# Substitutions in an antibody Fv against a RidA family protein

The target was a RidA family protein from Chloroflexota: MAQKKVINPRSLPQLGLPLSPGIRMGNLVFVSGIVARPDPATGQWEPDIRAQVRSCLENIRTILEEGGTSLGHVVSVTSYLKDRRFFDAYNGVYREFFPADPPARTTVQAELMRPEILVEISCIAAVPPQGA

The starting Fv, numbered sequentially along each chain, was: VH: QVQLQQSGAEVKKPGESLKISCKGSGYSFTRSWIGWVRQMPGKGLEWMGIIYPSSEYKRYSPSFQGQVTISADKSISTAYMQWSSLKASDTAMYYCARYGSRRRRIGGKIIDTLTQIWGQGTMVTVSS VL: DIQMTQSPSTLSASVGDRVTITCRASQSVYGYLAWYQQKPGKAPKLLIYQATNLSSGVPSRFSGSESGTEFTLTISSLQPDDFATYYCQQAGYGGITFGQGTKLEIK

Backbone model:
Amino acid sequence: MAQKKVINPRSLPQLGLPLSPGIRMGNLVFVSGIVARPDPATGQWEPDIRAQVRSCLENIRTILEEGGTSLGHVVSVTSYLKDRRFFDAYNGVYREFFPADPPARTTVQAELMRPEILVEISCIAAVPPQGA
Amino acid sequence: QVQLQQSGAEVKKPGESLKISCKGSGYSFTRSWIGWVRQMPGKGLEWMGIIYPSSEYKRYSPSFQGQVTISADKSISTAYMQWSSLKASDTAMYYCARYGSRRRRIGGKIIDTLTQIWGQGTMVTVSS
Amino acid sequence: DIQMTQSPSTLSASVGDRVTITCRASQSVYGYLAWYQQKPGKAPKLLIYQATNLSSGVPSRFSGSESGTEFTLTISSLQPDDFATYYCQQAGYGGITFGQGTKLEIK
């Protein structure tokens, strides 16, 4: 029976919230809703949707790699955009991270937990067999 | 090489308007935060507000909300602070600062490079 | 707004001394704490960002640490150039807030 394993990369902020950035269970990794990293100098989220999508997906990549997988093995993505008018800009950055055989995806407009956050993304990835 | 050049010292009377400037060179003006800091004579540093010039997104300190206007003209790489009606209590040194950072992924590690540049300050004196 | 309390307000020390300046935040700042040095008539200079990271060009005798909401700036062996006023600054909660400053004077 597979056991739940927490994935919490030390390179990501340690926020003390009751969540794990990632959970590995068997051959699957579940990634929490992930947002962009605030600017380390100002503590502010860059007010640019492309910058936030890029930061968010880079954070997700870090979590997946710590969990033994990669963006290429993502099977399901759920994305929350503050404004539906960001969709084209979001897709532009998104395809840089998922250039081939993109995962299943849902994208909706939603109010996020802080007004400065423009995007939040969650995903599920498969872990390839060892040596595959 | 990277510089912020602030406008010259100002001597004003109460009730007058004023616009001071902070001109950037040697870096991407529109991809950095510009912050404003007040230092009253003999006192510490007070953050007034911050702007991201490319989007004109700005945030003020609660103590300065409605007291000043922060703006930018990205075509000439310049940020501004403006008073519609000066008070004697506005007598202070005013600094602008550029806050910039770059996150790189090198060898599987995330490395932040942070560069912060300050202008030389603009002394504003408001007296009857 | 979050309050940043620096101690001491004034510190007298000699060249070669190890000194520590403390800054306490009233709430979590999520590690977004910076330290600045300011000399009379000059703009502030960034020393430390994100509590522990040395800014480019800052001598290694400067270091920062974090424990909960308490932050320290340490100068391991004072040099003549280090006599100045030091400020902490948070950027992790609703805005940017400076501490009131610590003046480091020659004994």

All structures and effects reported here are a model's predictions, plausible but untested by experiment.

Step 1. VH I50->D + VH I110->L changed a residue that lay against target T42 and another that grazed target S11 and T62. Predicted affinity was lower, and the starting design remained the template. The model could not place the variant reliably, so its contacts were unknown. A charge in place of the nonpolar contact with T42 may have been costly.

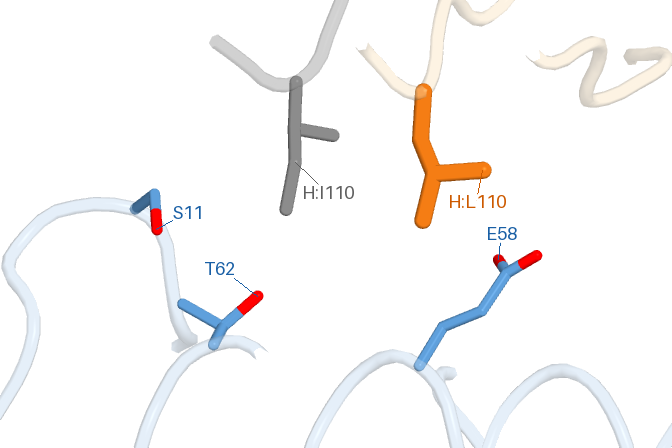
VH I110->L is laid onto the earlier design's pose near target S11, E58 and T62, with the old side chain gray, the new one orange and target residues blue. In every panel, a dashed line is a polar contact in that particular model; the discussion ignores those that don't recur across predictions.

Step 2. In VH L114->I + VL A91->N, the original residues touched target A41 and T42, respectively. The variant was predicted to bind more tightly and became the template. VH I114 covered target P40 as well as A41, while VL N91 hydrogen-bonded to the A41 backbone and rested on T42 and G43. Elsewhere, VH W33 gained a hydrogen bond to target D39 and VH R105 a salt bridge to target E58. A closer fit around the P40–G43 loop probably helped, though neither substitution was tested alone.

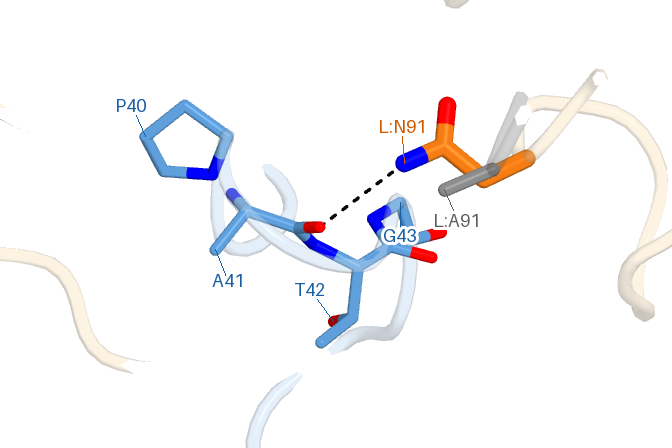
VL A91->N is shown with target P40, A41, T42 and G43.

Step 3. VH D112->G + VL Y32->P replaced an aspartate that paired with target R37 and touched P40, and a tyrosine that lay on target P38. This design scored below the template and was dropped. No dependable binding arrangement emerged. Glycine cannot form a salt bridge and proline restricts the backbone while offering less surface, so either could have been responsible.

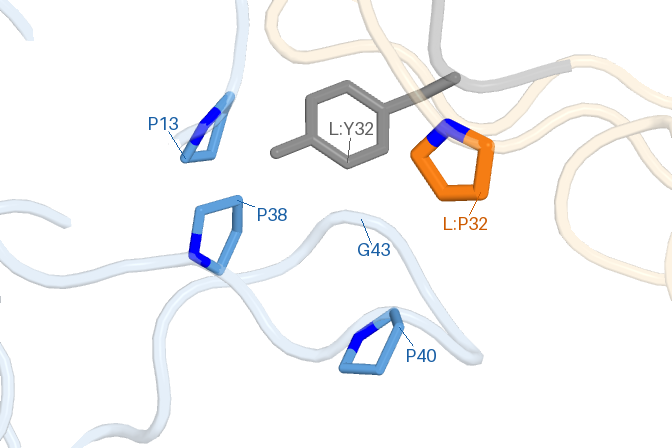
VL Y32->P is shown with target P13, P38, P40 and G43.

Step 4. VH Y57->K + VL Y93->W altered tyrosines that respectively contacted target P47 and brushed target R114. The pair was expected to reduce affinity and was not kept. VH K57 still touched P47 and VL W93 lay against target W45 and R114, but VH W33 lost its hydrogen bond to target D39. These contacts did not clearly explain the decline, although lysine may cover a proline less well than an aromatic ring does.

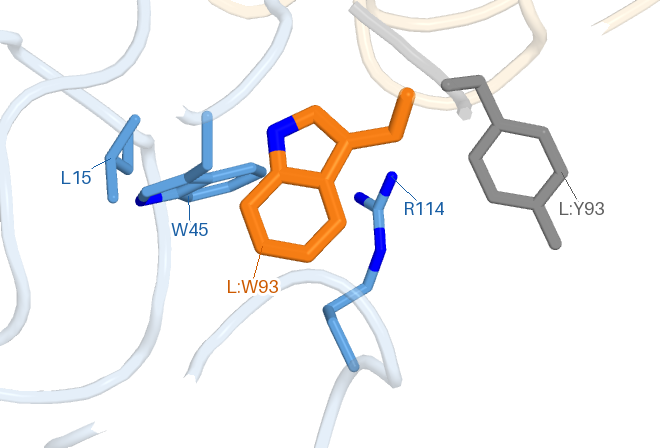
VL Y93->W is shown with target L15, W45 and R114.

Step 5. VL G92->F + VL G95->T added side chains where the first glycine had no consistent contact and the second just reached target Q44. The variant came out ahead in the prediction and was carried forward. The new residues only grazed target L15 and Q44, but VL Y30 gained contact with target G16, VL Y32 with P13 and VH I50 with Q44. The benefit may have been indirect, through a stiffer or reshaped CDR-L3. It came despite loss of the bond between VH W33 and target D39, suggesting that this bond was dispensable.

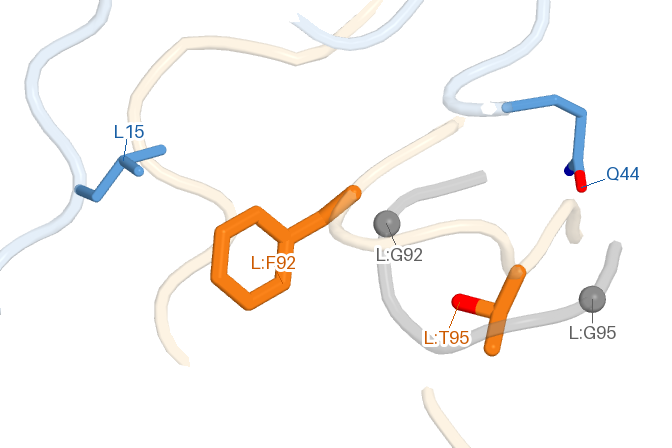
VL G92->F and VL G95->T are shown with target L15 and Q44.

Step 6. The substitutions were VL Y30->K + VL Q89->N + VL N91->D + VL Y93->V. In the template, VL Y30 lay along target Q14–G16, VL Q89 made no lasting contact, VL N91 hydrogen-bonded to the backbone of target P40 and A41, and VL Y93 rested on target W45 and R114. Predicted affinity was far lower, and the set was discarded. The model found no convincing placement. Unlike asparagine, aspartate cannot donate a side-chain hydrogen bond to backbone carbonyls, a plausible cause that could not be separated from the other changes.

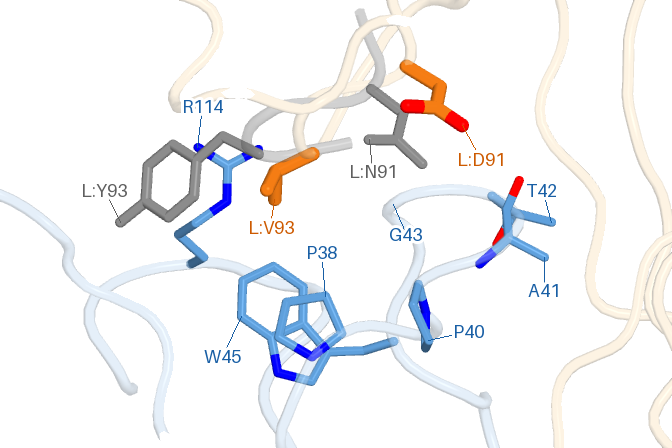
VL N91->D and VL Y93->V are shown with target P38, P40–G43, W45 and R114.

Step 7. VL L33->F + VL Y93->I changed a leucine with no regular target contact and the tyrosine on target W45 and R114. The pair was expected to enhance affinity, giving a new template. VL F33 stayed off the target, while VL I93 settled on target P38 and W45. VH R31 gained a salt bridge to target E46, although VH R105 lost contact with target R61 and VL N91 with G43. A compact aliphatic side chain may have suited the nonpolar P38/W45 patch, but an indirect effect of VL F33 was also possible.

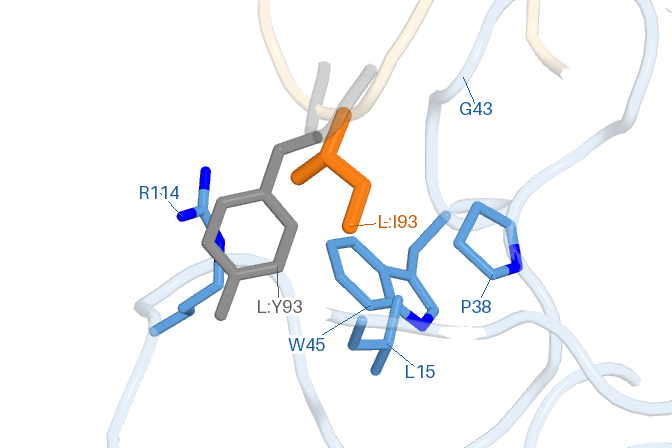
VL Y93->I is shown with target L15, P38, G43, W45 and R114.

Step 8. VH I50->T + VL Y30->R replaced the isoleucine on target T42 and the tyrosine along target Q14–G16. The variant was predicted to bind more weakly, so the template stood. VL R30 hydrogen-bonded to the backbone of target Q14 and L15, but VH T50 only skimmed T42 and Q44, and VL I93 left target P38. The new hydrogen bonds apparently did not make up for the lost packing.

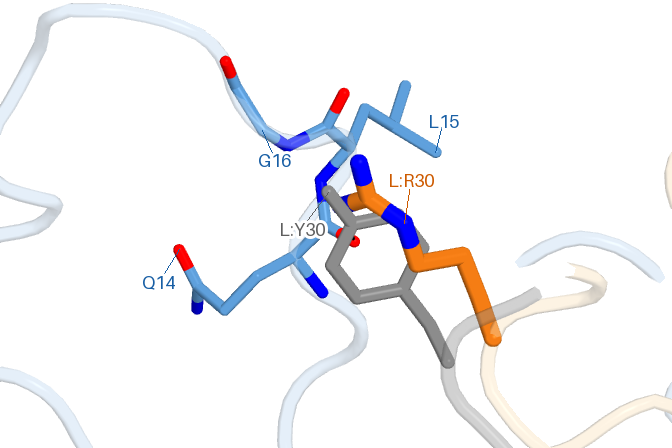
VL Y30->R is shown with target Q14, L15 and G16.

Step 9. VH Y52->F + VL I93->T removed a hydroxyl bonded to target E46 and changed the residue on target P38 and W45. Predicted affinity was about the same, and the template was retained. VH F52 still lay on target E46 and P47. VL T93 kept W45, lost P38 and hydrogen-bonded to target R114 through its own backbone. Either the lost contacts mattered little or the gains offset them.

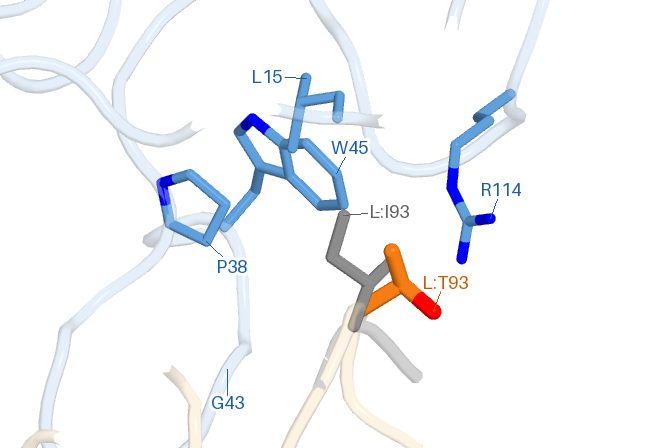
VL I93->T is shown with target L15, P38, G43, W45 and R114.

Step 10. In VH R31->H + VH W33->K, the arginine had paired with target E46 and the tryptophan had spanned target T42, Q44 and P47. The design came out behind in the prediction and was set aside. VH H31 made no stable contact. VH K33 formed salt bridges to target D39 and E46 but, of the earlier contacts, kept only T42, and VH Y52 moved its hydrogen bond from E46 to T42. Exposed salt bridges were probably a poor exchange for the broad indole surface.

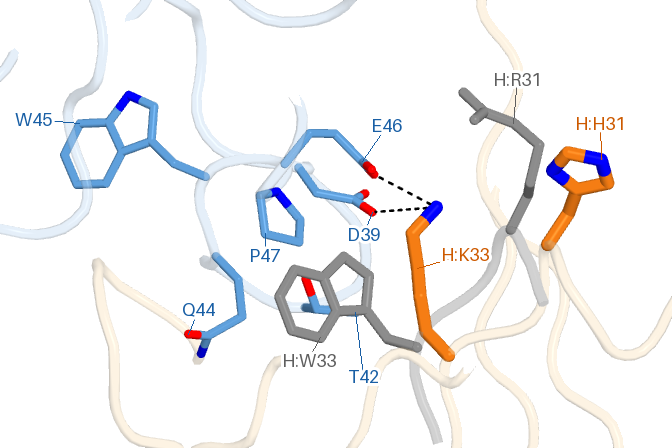
VH W33->K and VH R31->H are shown with target D39, T42 and Q44–P47.

Step 11. The substitutions were VH T30->A + VH G100->K + VL Y32->W + VL I93->L. Neither VH residue had persistent contacts, while VL Y32 touched target G43 and VL I93 touched P38 and W45. Predicted affinity was higher, and all four entered the template. The VH positions remained out of contact. VL W32 spread over target P13, P38, P40 and G43 and hydrogen-bonded to the Q14 backbone. VL L93 lay on target W45 and R114, bonding to the latter through its own backbone. The large ring against several prolines was a likely contributor, though it was not tested separately.

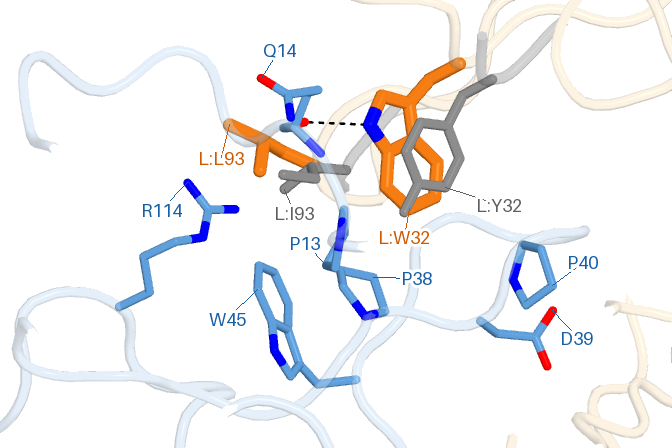
VL Y32->W and VL I93->L are shown with target P13, Q14, P38–P40, W45 and R114.

Step 12. VH R59->Y + VL Y30->S replaced an arginine that paired with target E116, close to the like-charged R114, and the tyrosine on target Q14 and G16. The variant scored below the template and was not adopted. VH Y59 only brushed target Q44, and VL S30 retained just Q14. Losing the salt bridge and ring contact presumably outweighed any relief of repulsion.

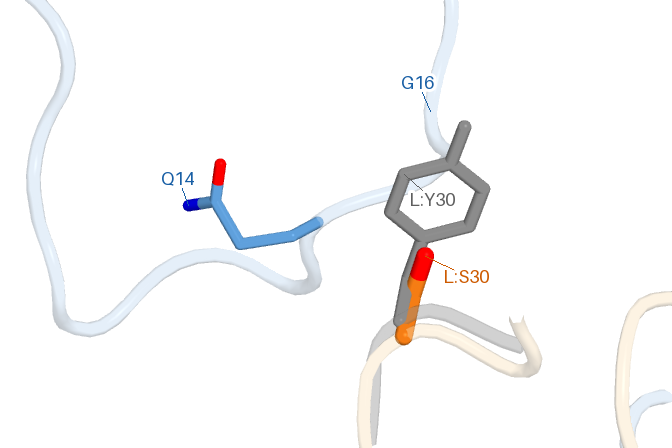
VL Y30->S is shown with target Q14 and G16.

Step 13. VH S28->D + VH K109->E changed residues that had no sustained contact with the target. The variant scored about level with the template, which stayed in place. Neither new side chain engaged the target, probably explaining why the added negative charge mattered little.

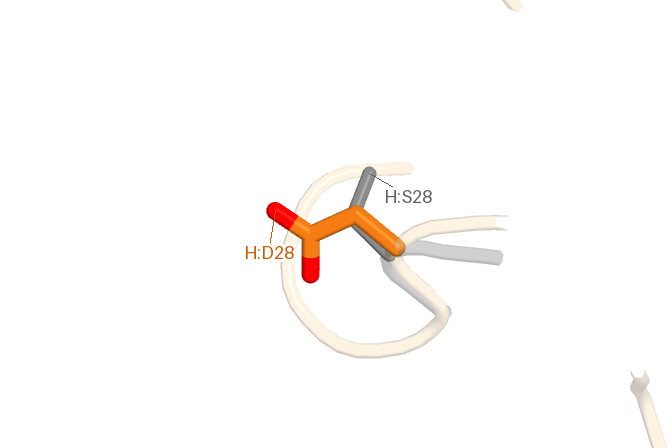
VH S28->D is shown with no target residue close enough to be drawn.

Step 14. VH S101->T + VL G31->N altered a serine that hydrogen-bonded to target D39 and touched P40, and a glycine without regular contact. Predicted affinity was essentially unchanged, and the pair was not carried forward. VH T101 preserved both interactions, as its hydroxyl would allow, and VL N31 grazed target Q14. New contacts from VH R105 and VH I110 to target E58 brought no evident advantage.

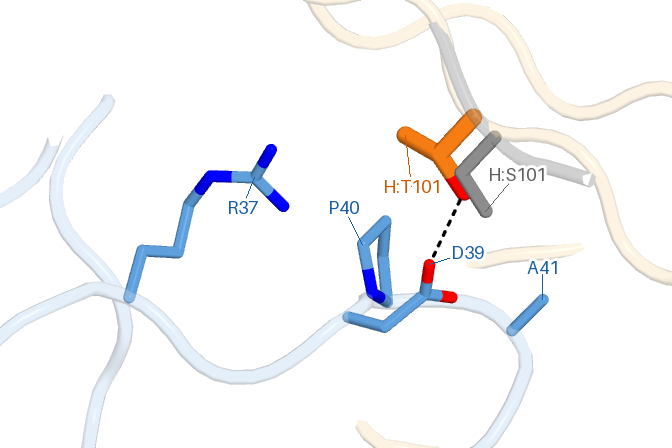
VH S101->T is shown with target R37, D39, P40 and A41.

The best design came from step 11. It carried VH T30->A + G100->K + L114->I and VL Y32->W + L33->F + A91->N + G92->F + Y93->L + G95->T. It had a confidently modelled interface and was predicted to bind far more tightly than the starting Fv.

Its sequence was: VH: QVQLQQSGAEVKKPGESLKISCKGSGYSFARSWIGWVRQMPGKGLEWMGIIYPSSEYKRYSPSFQGQVTISADKSISTAYMQWSSLKASDTAMYYCARYKSRRRRIGGKIIDTITQIWGQGTMVTVSS VL: DIQMTQSPSTLSASVGDRVTITCRASQSVYGWFAWYQQKPGKAPKLLIYQATNLSSGVPSRFSGSESGTEFTLTISSLQPDDFATYYCQQNFLGTITFGQGTKLEIK

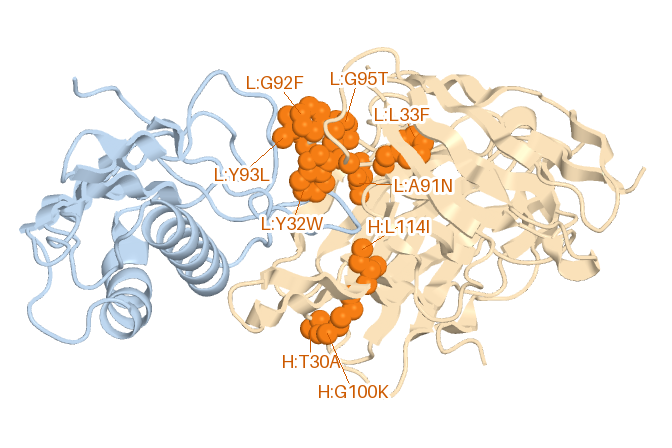
The final complex is shown with the target pale blue, the binder pale orange and side chains that differ from the start as orange spheres.

Overall, the predictions favored close packing around the target's R37–P47 loop. This came from large aromatics at VL 32 and VH 33, further rings at VH 52, 57 and 99, and aliphatic residues at VH 50, VH 114 and VL 93, although threonine appeared tolerable at the last. VL Y30 and VL F92 covered target Q14–G16. The favored polar contacts were asparagine at VL 91 to the backbone of target P40 and A41, a small hydroxyl at VH 101 to target D39, and salt bridges from VH D112, R59 and R105 to target R37, E116 and E65, respectively.

The predictions disfavored designs with polar or charged replacements at VH 33, VH 50, VH 57 or VL 30, proline at VL 32, aspartate at VL 91, or loss of the charge at VH 59 or VH 112. Because substitutions were always made together, these preferences for individual positions remain inferences.